Interface replacements in an antibody against a cupin domain

The target was a cupin type-2 domain-containing protein from Bacillota, represented by this sequence: MQVVTVNKIRKEDRPGITMKTIFDESIIEGGRTMMGTVSIPAGARIPIEGFGAHEQDEYGLVLKGSILTMSGGKEYRVSSGQATFIPRGEEHWAYNDGQEDCEIVWILVNR

The starting binder was an antibody Fv, with a heavy chain (HC) and a light chain (LC): VH: QVQLVQSGAEVKKPGASVKVSCKASGYIFKFLIINWMRQAPGQGLEWMGWIFAKDGETTYADKFQGRVTFTLDTSISTAYMELSRLRSDDTAVYYCARLRQSWFFQITADIWGQGTLVTVSS VL: DVVMTQSPLSLPVTLGQPASISCRSSQSVSFSKSTTGLHWYLQKPGQSPQLLIYEASKRFSGVPDRFSGSGSGTDFTLKISRVEAEDVGVYYCMQSLKTPATFGQGTKLEIK

A model of the two together, with the target as the first chain:
Amino acid sequence: MQVVTVNKIRKEDRPGITMKTIFDESIIEGGRTMMGTVSIPAGARIPIEGFGAHEQDEYGLVLKGSILTMSGGKEYRVSSGQATFIPRGEEHWAYNDGQEDCEIVWILVNR
Amino acid sequence: QVQLVQSGAEVKKPGASVKVSCKASGYIFKFLIINWMRQAPGQGLEWMGWIFAKDGETTYADKFQGRVTFTLDTSISTAYMELSRLRSDDTAVYYCARLRQSWFFQITADIWGQGTLVTVSS
Amino acid sequence: DVVMTQSPLSLPVTLGQPASISCRSSQSVSFSKSTTGLHWYLQKPGQSPQLLIYEASKRFSGVPDRFSGSGSGTDFTLKISRVEAEDVGVYYCMQSLKTPATFGQGTKLEIK
């Protein structure tokens, strides 16, 4: 078992958000899974404009706050205690229209 | 359409400061991440850092830390790069560029200003 | 800092012939098997750099399909299937995965 303290992980150099990669694919030889966190301040959006997409399947869990998200052409509000799944290639964005930071655990899986 | 228009060429003495402007149009200014680079004559490109127009959050390359300052004037949709204590090896074309962020780690500079030549000579 | 090394630095090419430019990084610039922080720019004479290829292999909007990129980890290649006169300029690879972002030295493509 490996134990990592997330507060000690250096954030990625991304404007407007705090993103941390906890485990990357190299944790296991031939690995296909990555895990990390993101903190999205009030008024922040990912991406800043338009839509993002990636070749990994994305699992998410909101730990704190909420986000407004558009994914696969449908709008959702996702709040603390709710989990999400976004299949690879699906266009999406997330926007924190609330008053507090939104904290999310994300997992990316290459098929 | 998005445009970045920079201020004109400048000639400076060693020890002076220069402030280059980058005016954005065709885009909502607060959504911009302005990336600053430079290119010495006959040489390659060198990254200096970025500023997020929404809140002024910055990252400076270590090489320029303490000498460079990025600022904004949101009322005229303009970003500024000020480089102090100029040396002759600061002679370069200085570029601003829009930094595009994909979902996680994909950032690219897709729209560039025309460049500003700064010449530092004794 | 991640050092980006391009080869060749000077590339004279006959019109209509293929061209190939190599870029090597001192560290992996791949975030994952499918996500790479490696990009290619063209700086035409007297102009600002313009984005050609992002994420190693994805063509930017408006870039002709004669341009292609490949590679992963530390080794990357830009190919031009048939060089045209408008392709003259200096080509740069750039990594954006590690701070500071860093560029290769440039490859000057010329028509001989």

Residues are numbered sequentially along each chain, and those without an HC or LC label belong to the target. The site combined a loop carrying Asp13, Arg14 and Pro15, a stretch from Gly43 to Gln56, and a hydrophobic strand surface formed by Met19, Met34, Trp106 and Leu108. All structures and binding effects here were predicted by computer, and none was measured.

The first trial changed HC phenylalanine 105 to aspartate and LC threonine 99 to lysine. The phenylalanine's backbone had hydrogen-bonded to Arg14, while the threonine had touched and hydrogen-bonded to Asp13. By the model, this variant was far less likely to bind, and the start remained the running best. The complex could not be placed reliably, so there were no contacts to explain why.

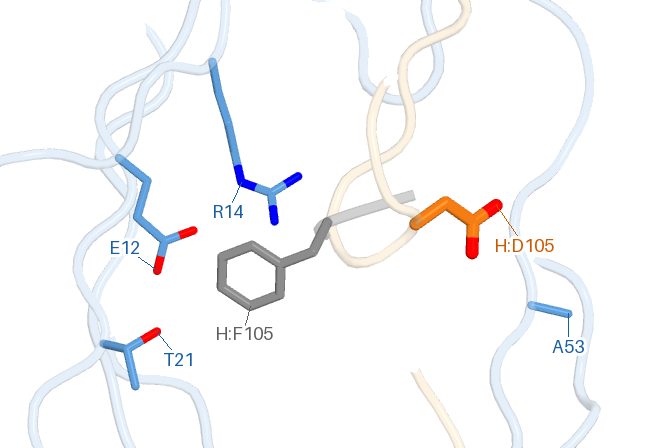
HC phenylalanine 105 to aspartate, with the old side chain gray, the new one orange, and target residues including Arg14 and Ala53 blue. The close-ups each come from a single predicted structure, whose polar contacts are dashed; the description keeps to bonds found in a majority of the models.

The second trial took LC threonine 35 to glutamine and LC threonine 99 to valine. These threonines had hydrogen-bonded to Gln56 and Asp13, respectively. Predicted affinity increased, and the variant became the running best. The glutamine kept the bond to Gln56. The valine rested against Asp13 without a hydrogen bond, but HC Trp50 gained one to that aspartate, perhaps making up for the missing hydroxyl.

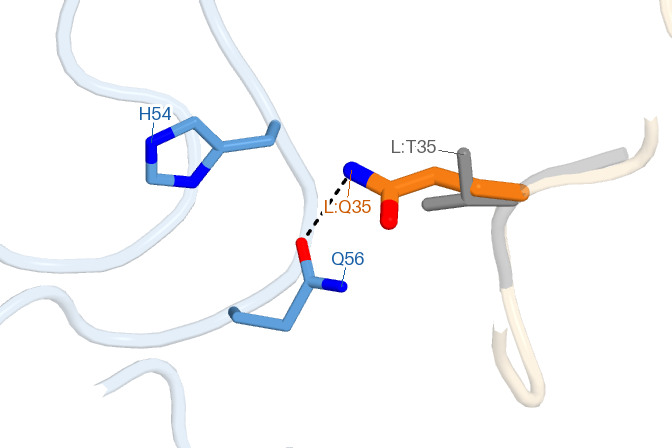
LC threonine 35 to glutamine, beside target His54 and Gln56.

Next came HC glutamine 106 to methionine and LC serine 34 to isoleucine. The glutamine had had no consistent partner, and the serine had lain against Glu55. The pair was expected to hurt binding and was dropped. The methionine reached Pro15 and the isoleucine met Met34, Gln56 and Leu108, but LC Ser32 and LC Gln35 lost their hydrogen bonds to Gln56. The extra nonpolar contact may not have repaid the disruption of this polar patch.

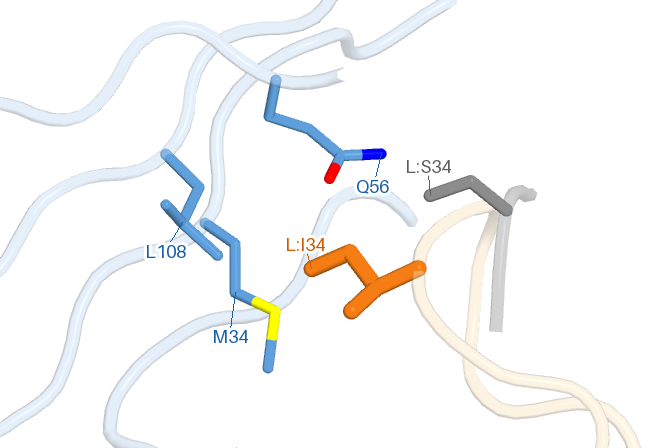
LC serine 34 to isoleucine near target Met34, Gln56 and Leu108, with the old binder laid onto the new pose.

In the fourth trial, the replacements were HC lysine 54 to leucine and LC phenylalanine 31 to tryptophan. The lysine had hydrogen-bonded to the backbone of Gly43, and the phenylalanine had touched Met34. Together they were predicted to improve binding, and both were carried forward. The leucine settled against Gly43 and Ala44. The tryptophan spread across Met19, Met34, Trp106 and Leu108, with hydrogen bonds to Glu12 and Thr21. An indole offers a broad nonpolar face and an NH donor, which plausibly suited a hydrophobic patch with a polar rim, though the leucine may also have contributed.

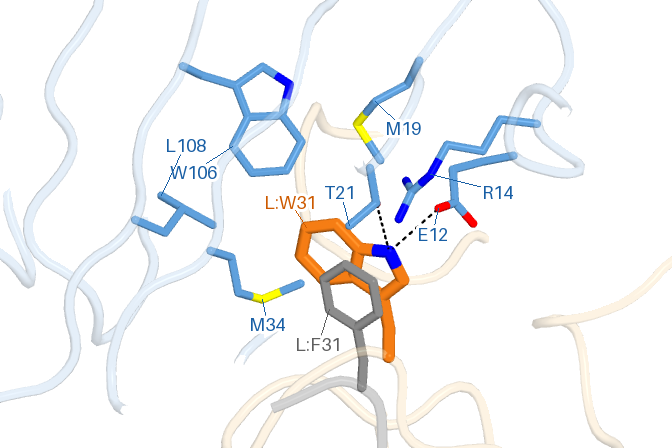
LC phenylalanine 31 to tryptophan, among target Glu12, Met19, Thr21, Met34, Trp106 and Leu108.

The fifth trial changed HC tryptophan 50 to leucine and HC leucine 54 to aspartate. The tryptophan had covered Asp13, Arg14 and Pro15, and HC Leu54 had sat on Gly43 and Ala44. Predicted affinity decreased sharply, so the running best stood. No dependable arrangement of the complex emerged. Uncovering the target loop and putting a charge against small nonpolar residues were both possible causes.

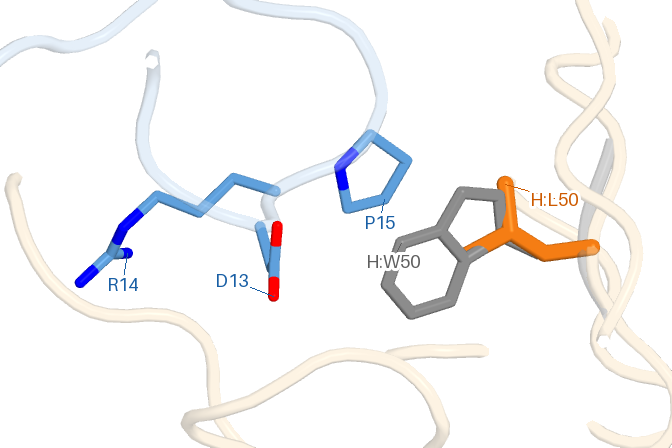
HC tryptophan 50 to leucine near target Asp13, Arg14 and Pro15, with the variant laid onto the earlier design's pose.

The sixth trial paired HC leucine 54 to aspartate with HC serine 102 to threonine. The leucine had contacted Gly43 and Ala44, and the serine's backbone had bonded to Arg14. The model made this variant much less likely to bind, and it was set aside. Again its position on the target was uncertain. The aspartate shared with the previous trial was a natural suspect, but it was never tested alone.

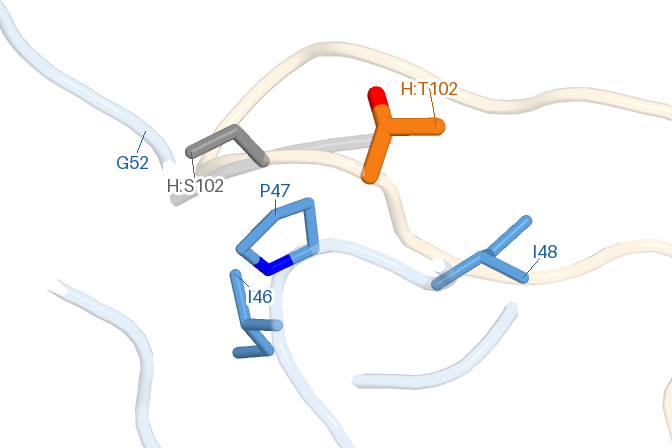
HC serine 102 to threonine, with target Ile46, Pro47, Ile48 and Gly52.

The seventh trial made HC glutamine 106 to glycine and LC lysine 33 to arginine. The glutamine had only grazed Arg14. The lysine had lain along Glu25, bonding to it through its own backbone, and had also hydrogen-bonded to the backbone of Gly31. These replacements were predicted to impair binding greatly, and neither was kept. The arginine retained the backbone bond to Glu25 but lost the link to Gly31 and came close to Arg32. Repulsion between those positive charges may have mattered, as may the flexibility that glycine brings to a loop.

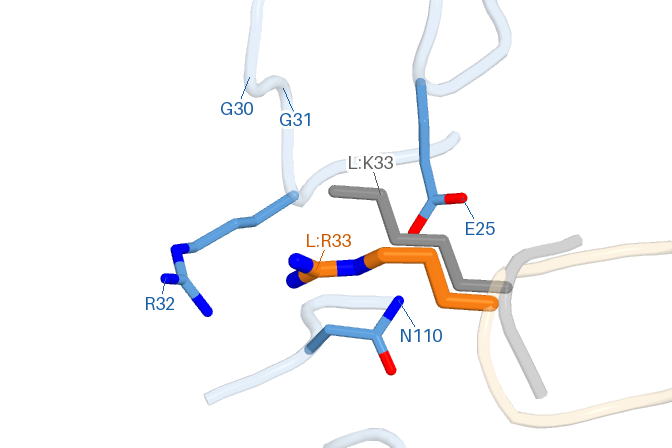
LC lysine 33 to arginine, near target Glu25, Gly31 and Arg32.

Then came HC phenylalanine 105 to tyrosine and LC lysine 33 to leucine. The phenylalanine had touched Ala53 and His54 while its backbone bonded to Arg14, and the lysine had held Glu25 and Gly31. A large decrease in predicted affinity left the running best in place. The tyrosine merely brushed Arg14, and the leucine kept Glu25 but lost Gly31. Leucine has no amino group to offer that backbone, and the tyrosine hydroxyl may have displaced the ring. A new bond from LC Ser34 to Asn110 apparently did not compensate.

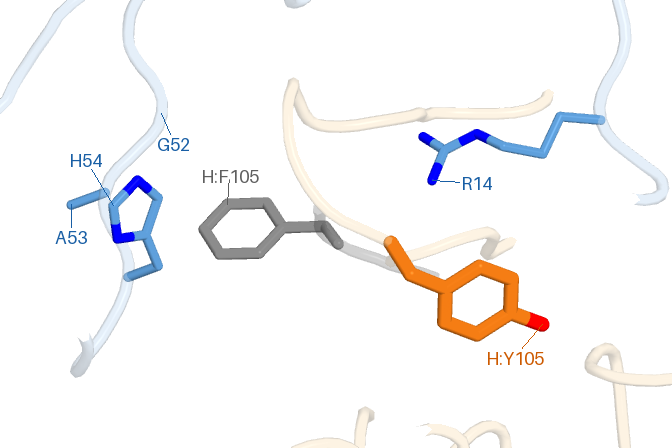
HC phenylalanine 105 to tyrosine, with target Arg14, Gly52, Ala53 and His54.

The ninth trial changed HC phenylalanine 31 to glutamate and HC tryptophan 103 to leucine. The phenylalanine had rested on Arg45, Ile48 and Tyr95. The tryptophan had contacted Ile40, Ile46 and Ala94, with a backbone bond to Arg14. By the model, the result was far more likely to bind, and it became the running best. The glutamate only skimmed the target, while the leucine kept Arg14, Ile40 and Ile46. Elsewhere, HC Leu32 and HC Arg100 gained contact with Ile48. Removing two bulky rings may have let the loops seat better, although the contacts did not fully explain so large a gain.

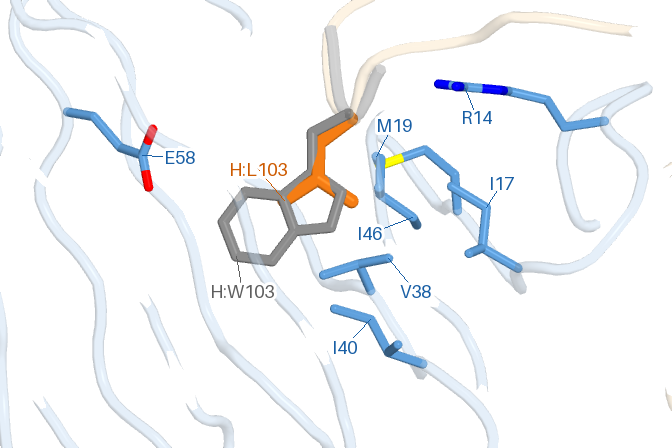
HC tryptophan 103 to leucine, among target Arg14, Met19, Val38, Ile40, Ile46 and Glu58.

The tenth trial combined HC serine 102 to glutamine with LC serine 34 to leucine. The HC serine had bonded to Arg14 through its backbone, and the LC serine had hydrogen-bonded to Asn110. This combination was expected to hurt badly and went no further. The glutamine preserved the backbone bond, while the leucine traded Asn110 for contact with Met34 and Gln56. HC Arg100 also lost Ile48, and HC Leu103 lost Ile40, suggesting that the larger side chains had shifted the fit.

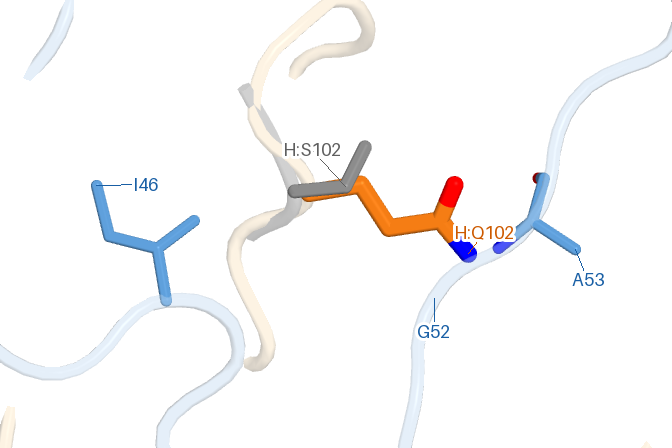
HC serine 102 to glutamine, beside target Ile46, Gly52 and Ala53.

In the eleventh trial, the replacements were HC isoleucine 33 to valine and LC serine 32 to valine. The old residues had touched Pro15 and Met34, respectively. Predicted affinity fell steeply, and both replacements were discarded. Each valine kept its predecessor's partner, so the direct contacts explained little. LC Ser34 lost its bond to Asn110, however, and HC Leu103 exchanged Ile40 for Met19 and Val38, hinting at an indirect effect.

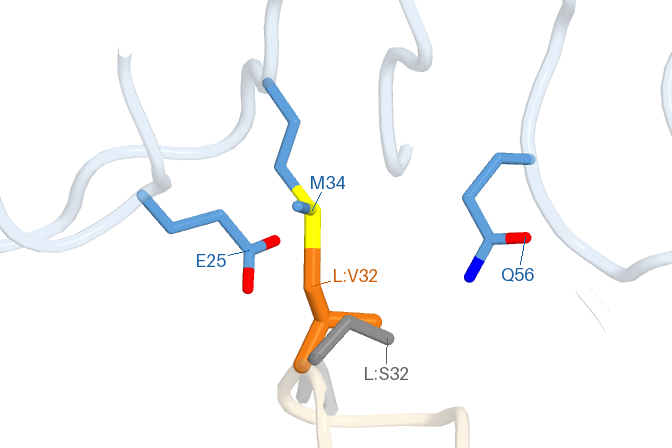
LC serine 32 to valine, near target Glu25, Met34 and Gln56.

The twelfth trial took HC serine 102 to aspartate and HC leucine 103 to arginine. Both old residues had made backbone bonds to Arg14, and the leucine had nestled against Ile40 and Ile46. The change was predicted to impair binding, so the running best held. The aspartate touched Pro47 and Gly52, and the arginine formed a salt bridge with Glu58. Both backbone bonds to Arg14 disappeared, as did a bond to it from HC Gln101. The salt bridge probably could not repay those losses and the lost hydrophobic contact.

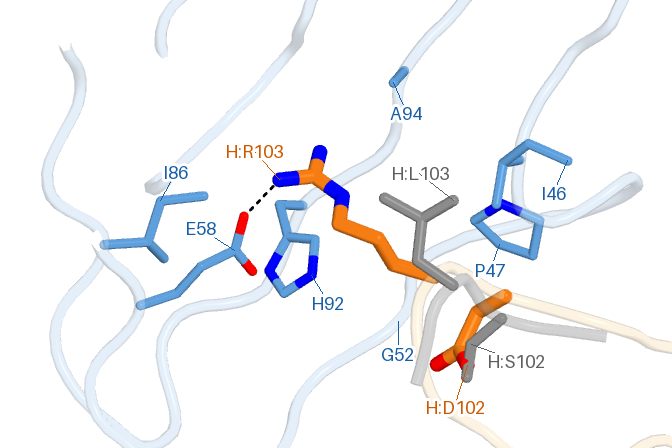
HC leucine 103 to arginine and HC serine 102 to aspartate, with target Ile46, Pro47, Gly52 and Glu58.

The thirteenth trial changed LC serine 32 to lysine and LC lysine 33 to glutamine. The serine had touched Met34, and the lysine had engaged Glu25 and Gly31. Binding became far less likely, by the model, and the variant was dropped. The new lysine reached Thr21 and Met34, but the glutamine found no lasting partner, and LC Trp31 lost its bond to Glu12. Moving the positive charge one position along apparently could not replace the original attachment.

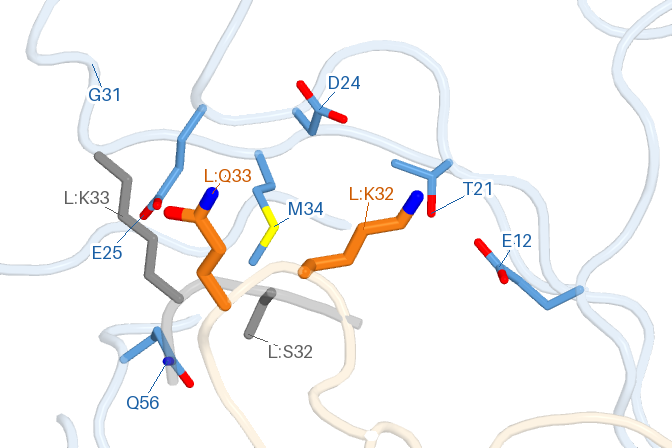
LC serine 32 to lysine and LC lysine 33 to glutamine, near target Glu12, Thr21, Glu25, Gly31 and Met34.

The fourteenth trial brought HC phenylalanine 52 to valine and HC isoleucine 107 to proline. The phenylalanine had lain against Gly16, and the isoleucine against Arg14. The pair was expected to help and joined the running best. The valine touched both Pro15 and Gly16, while the proline made only glancing contact with Arg14 and Pro15. HC Gln101 gained Ile46, and HC Phe105 regained its backbone bond to Arg14. The smaller valine may have allowed a closer approach, and the proline may have steadied its own loop.

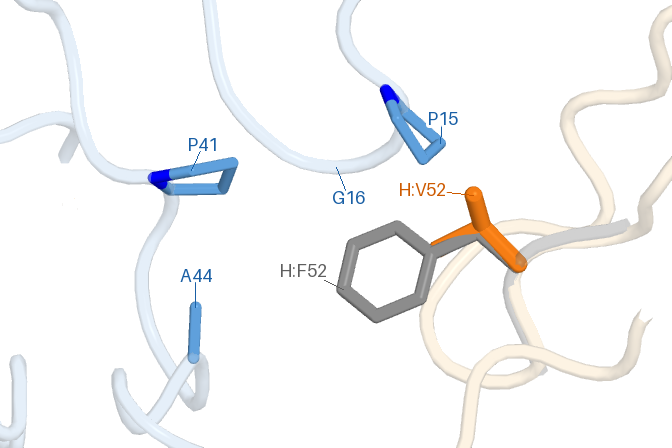
HC phenylalanine 52 to valine, with target Pro15, Gly16, Pro41 and Ala44.

The fifteenth trial made HC phenylalanine 105 to isoleucine and LC tryptophan 31 to arginine. The phenylalanine had touched His54 and bonded to Arg14 through its backbone. The tryptophan had hydrogen-bonded to Glu12 and covered Met34, Trp106 and Leu108. Predicted affinity was essentially unchanged, and the running best was retained. The isoleucine kept the backbone bond but lost His54. The arginine gave up the hydrophobic patch for a salt bridge with Glu12 and a hydrogen bond to Thr21, while approaching the like charge of Arg14. Gains and losses may have roughly cancelled.

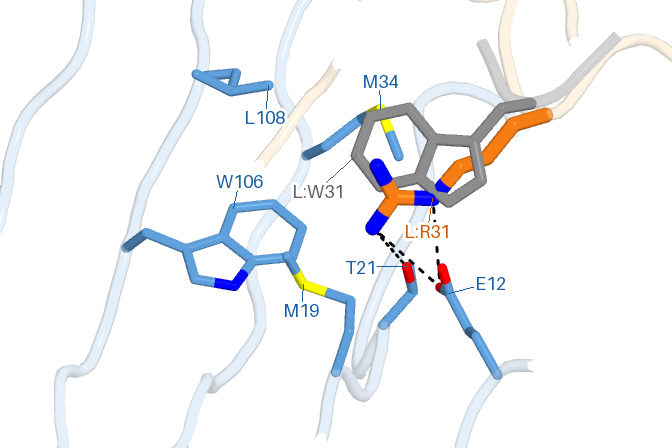
LC tryptophan 31 to arginine, among target Glu12, Thr21, Met34, Trp106 and Leu108.

The best design overall came from the fourteenth trial, with this sequence: VH: QVQLVQSGAEVKKPGASVKVSCKASGYIFKELIINWMRQAPGQGLEWMGWIVALDGETTYADKFQGRVTFTLDTSISTAYMELSRLRSDDTAVYYCARLRQSLFFQPTADIWGQGTLVTVSS VL: DVVMTQSPLSLPVTLGQPASISCRSSQSVSWSKSQTGLHWYLQKPGQSPQLLIYEASKRFSGVPDRFSGSGSGTDFTLKISRVEAEDVGVYYCMQSLKVPATFGQGTKLEIK

It differed from the start in carrying HC Glu31, HC Val52, HC Leu54, HC Leu103 and HC Pro107, along with LC Trp31, LC Gln35 and LC Val99. By the model, it was far more likely to bind than the start, and its interface was predicted with confidence.

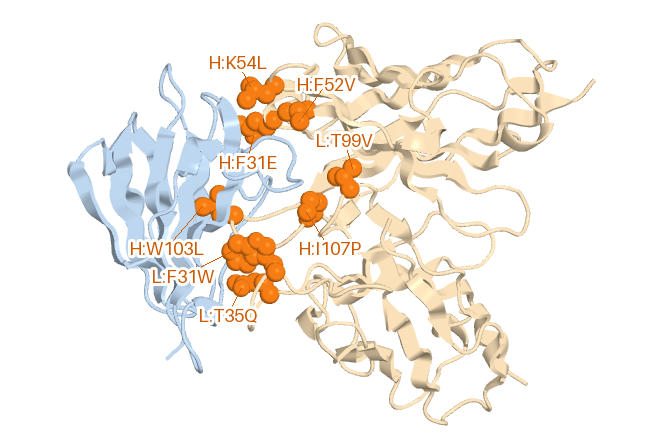
The whole final complex, with the target pale blue, the binder pale orange, and the side chains that differ from the start as orange spheres.

So what did this target want? Because the replacements came in pairs, preferences at single positions remained inferences. The predictions favored an HC loop that held Arg14 through HC Gln101 and the backbones of HC Ser102, HC Leu103 and HC Phe105. That went with a small serine at HC 102, a medium-sized hydrophobic residue at HC 103 against Ile40 and Ile46, and the ring of HC Phe104 on Met19, Trp106 and Leu108. Nonpolar side chains at HC 33, 50 and 52 surrounded Pro15, HC Leu54 covered Gly43 and Ala44, and HC Arg98 paired with Glu49.

On the LC, the predictions favored tryptophan at 31, spanning the hydrophobic surface and Glu12, although arginine was tolerated in one pairing. They also favored lysine at LC 33 for Glu25 and Gly31, serines at LC 32 and 34, glutamine at LC 35 for Gln56, and valine at LC 99 beside Asp13. They argued against aspartate at HC 54, replacing LC Lys33, enlarging the serines at HC 102, LC 32 or LC 34, and trading the hydrogen bonds to Arg14 for a new salt bridge.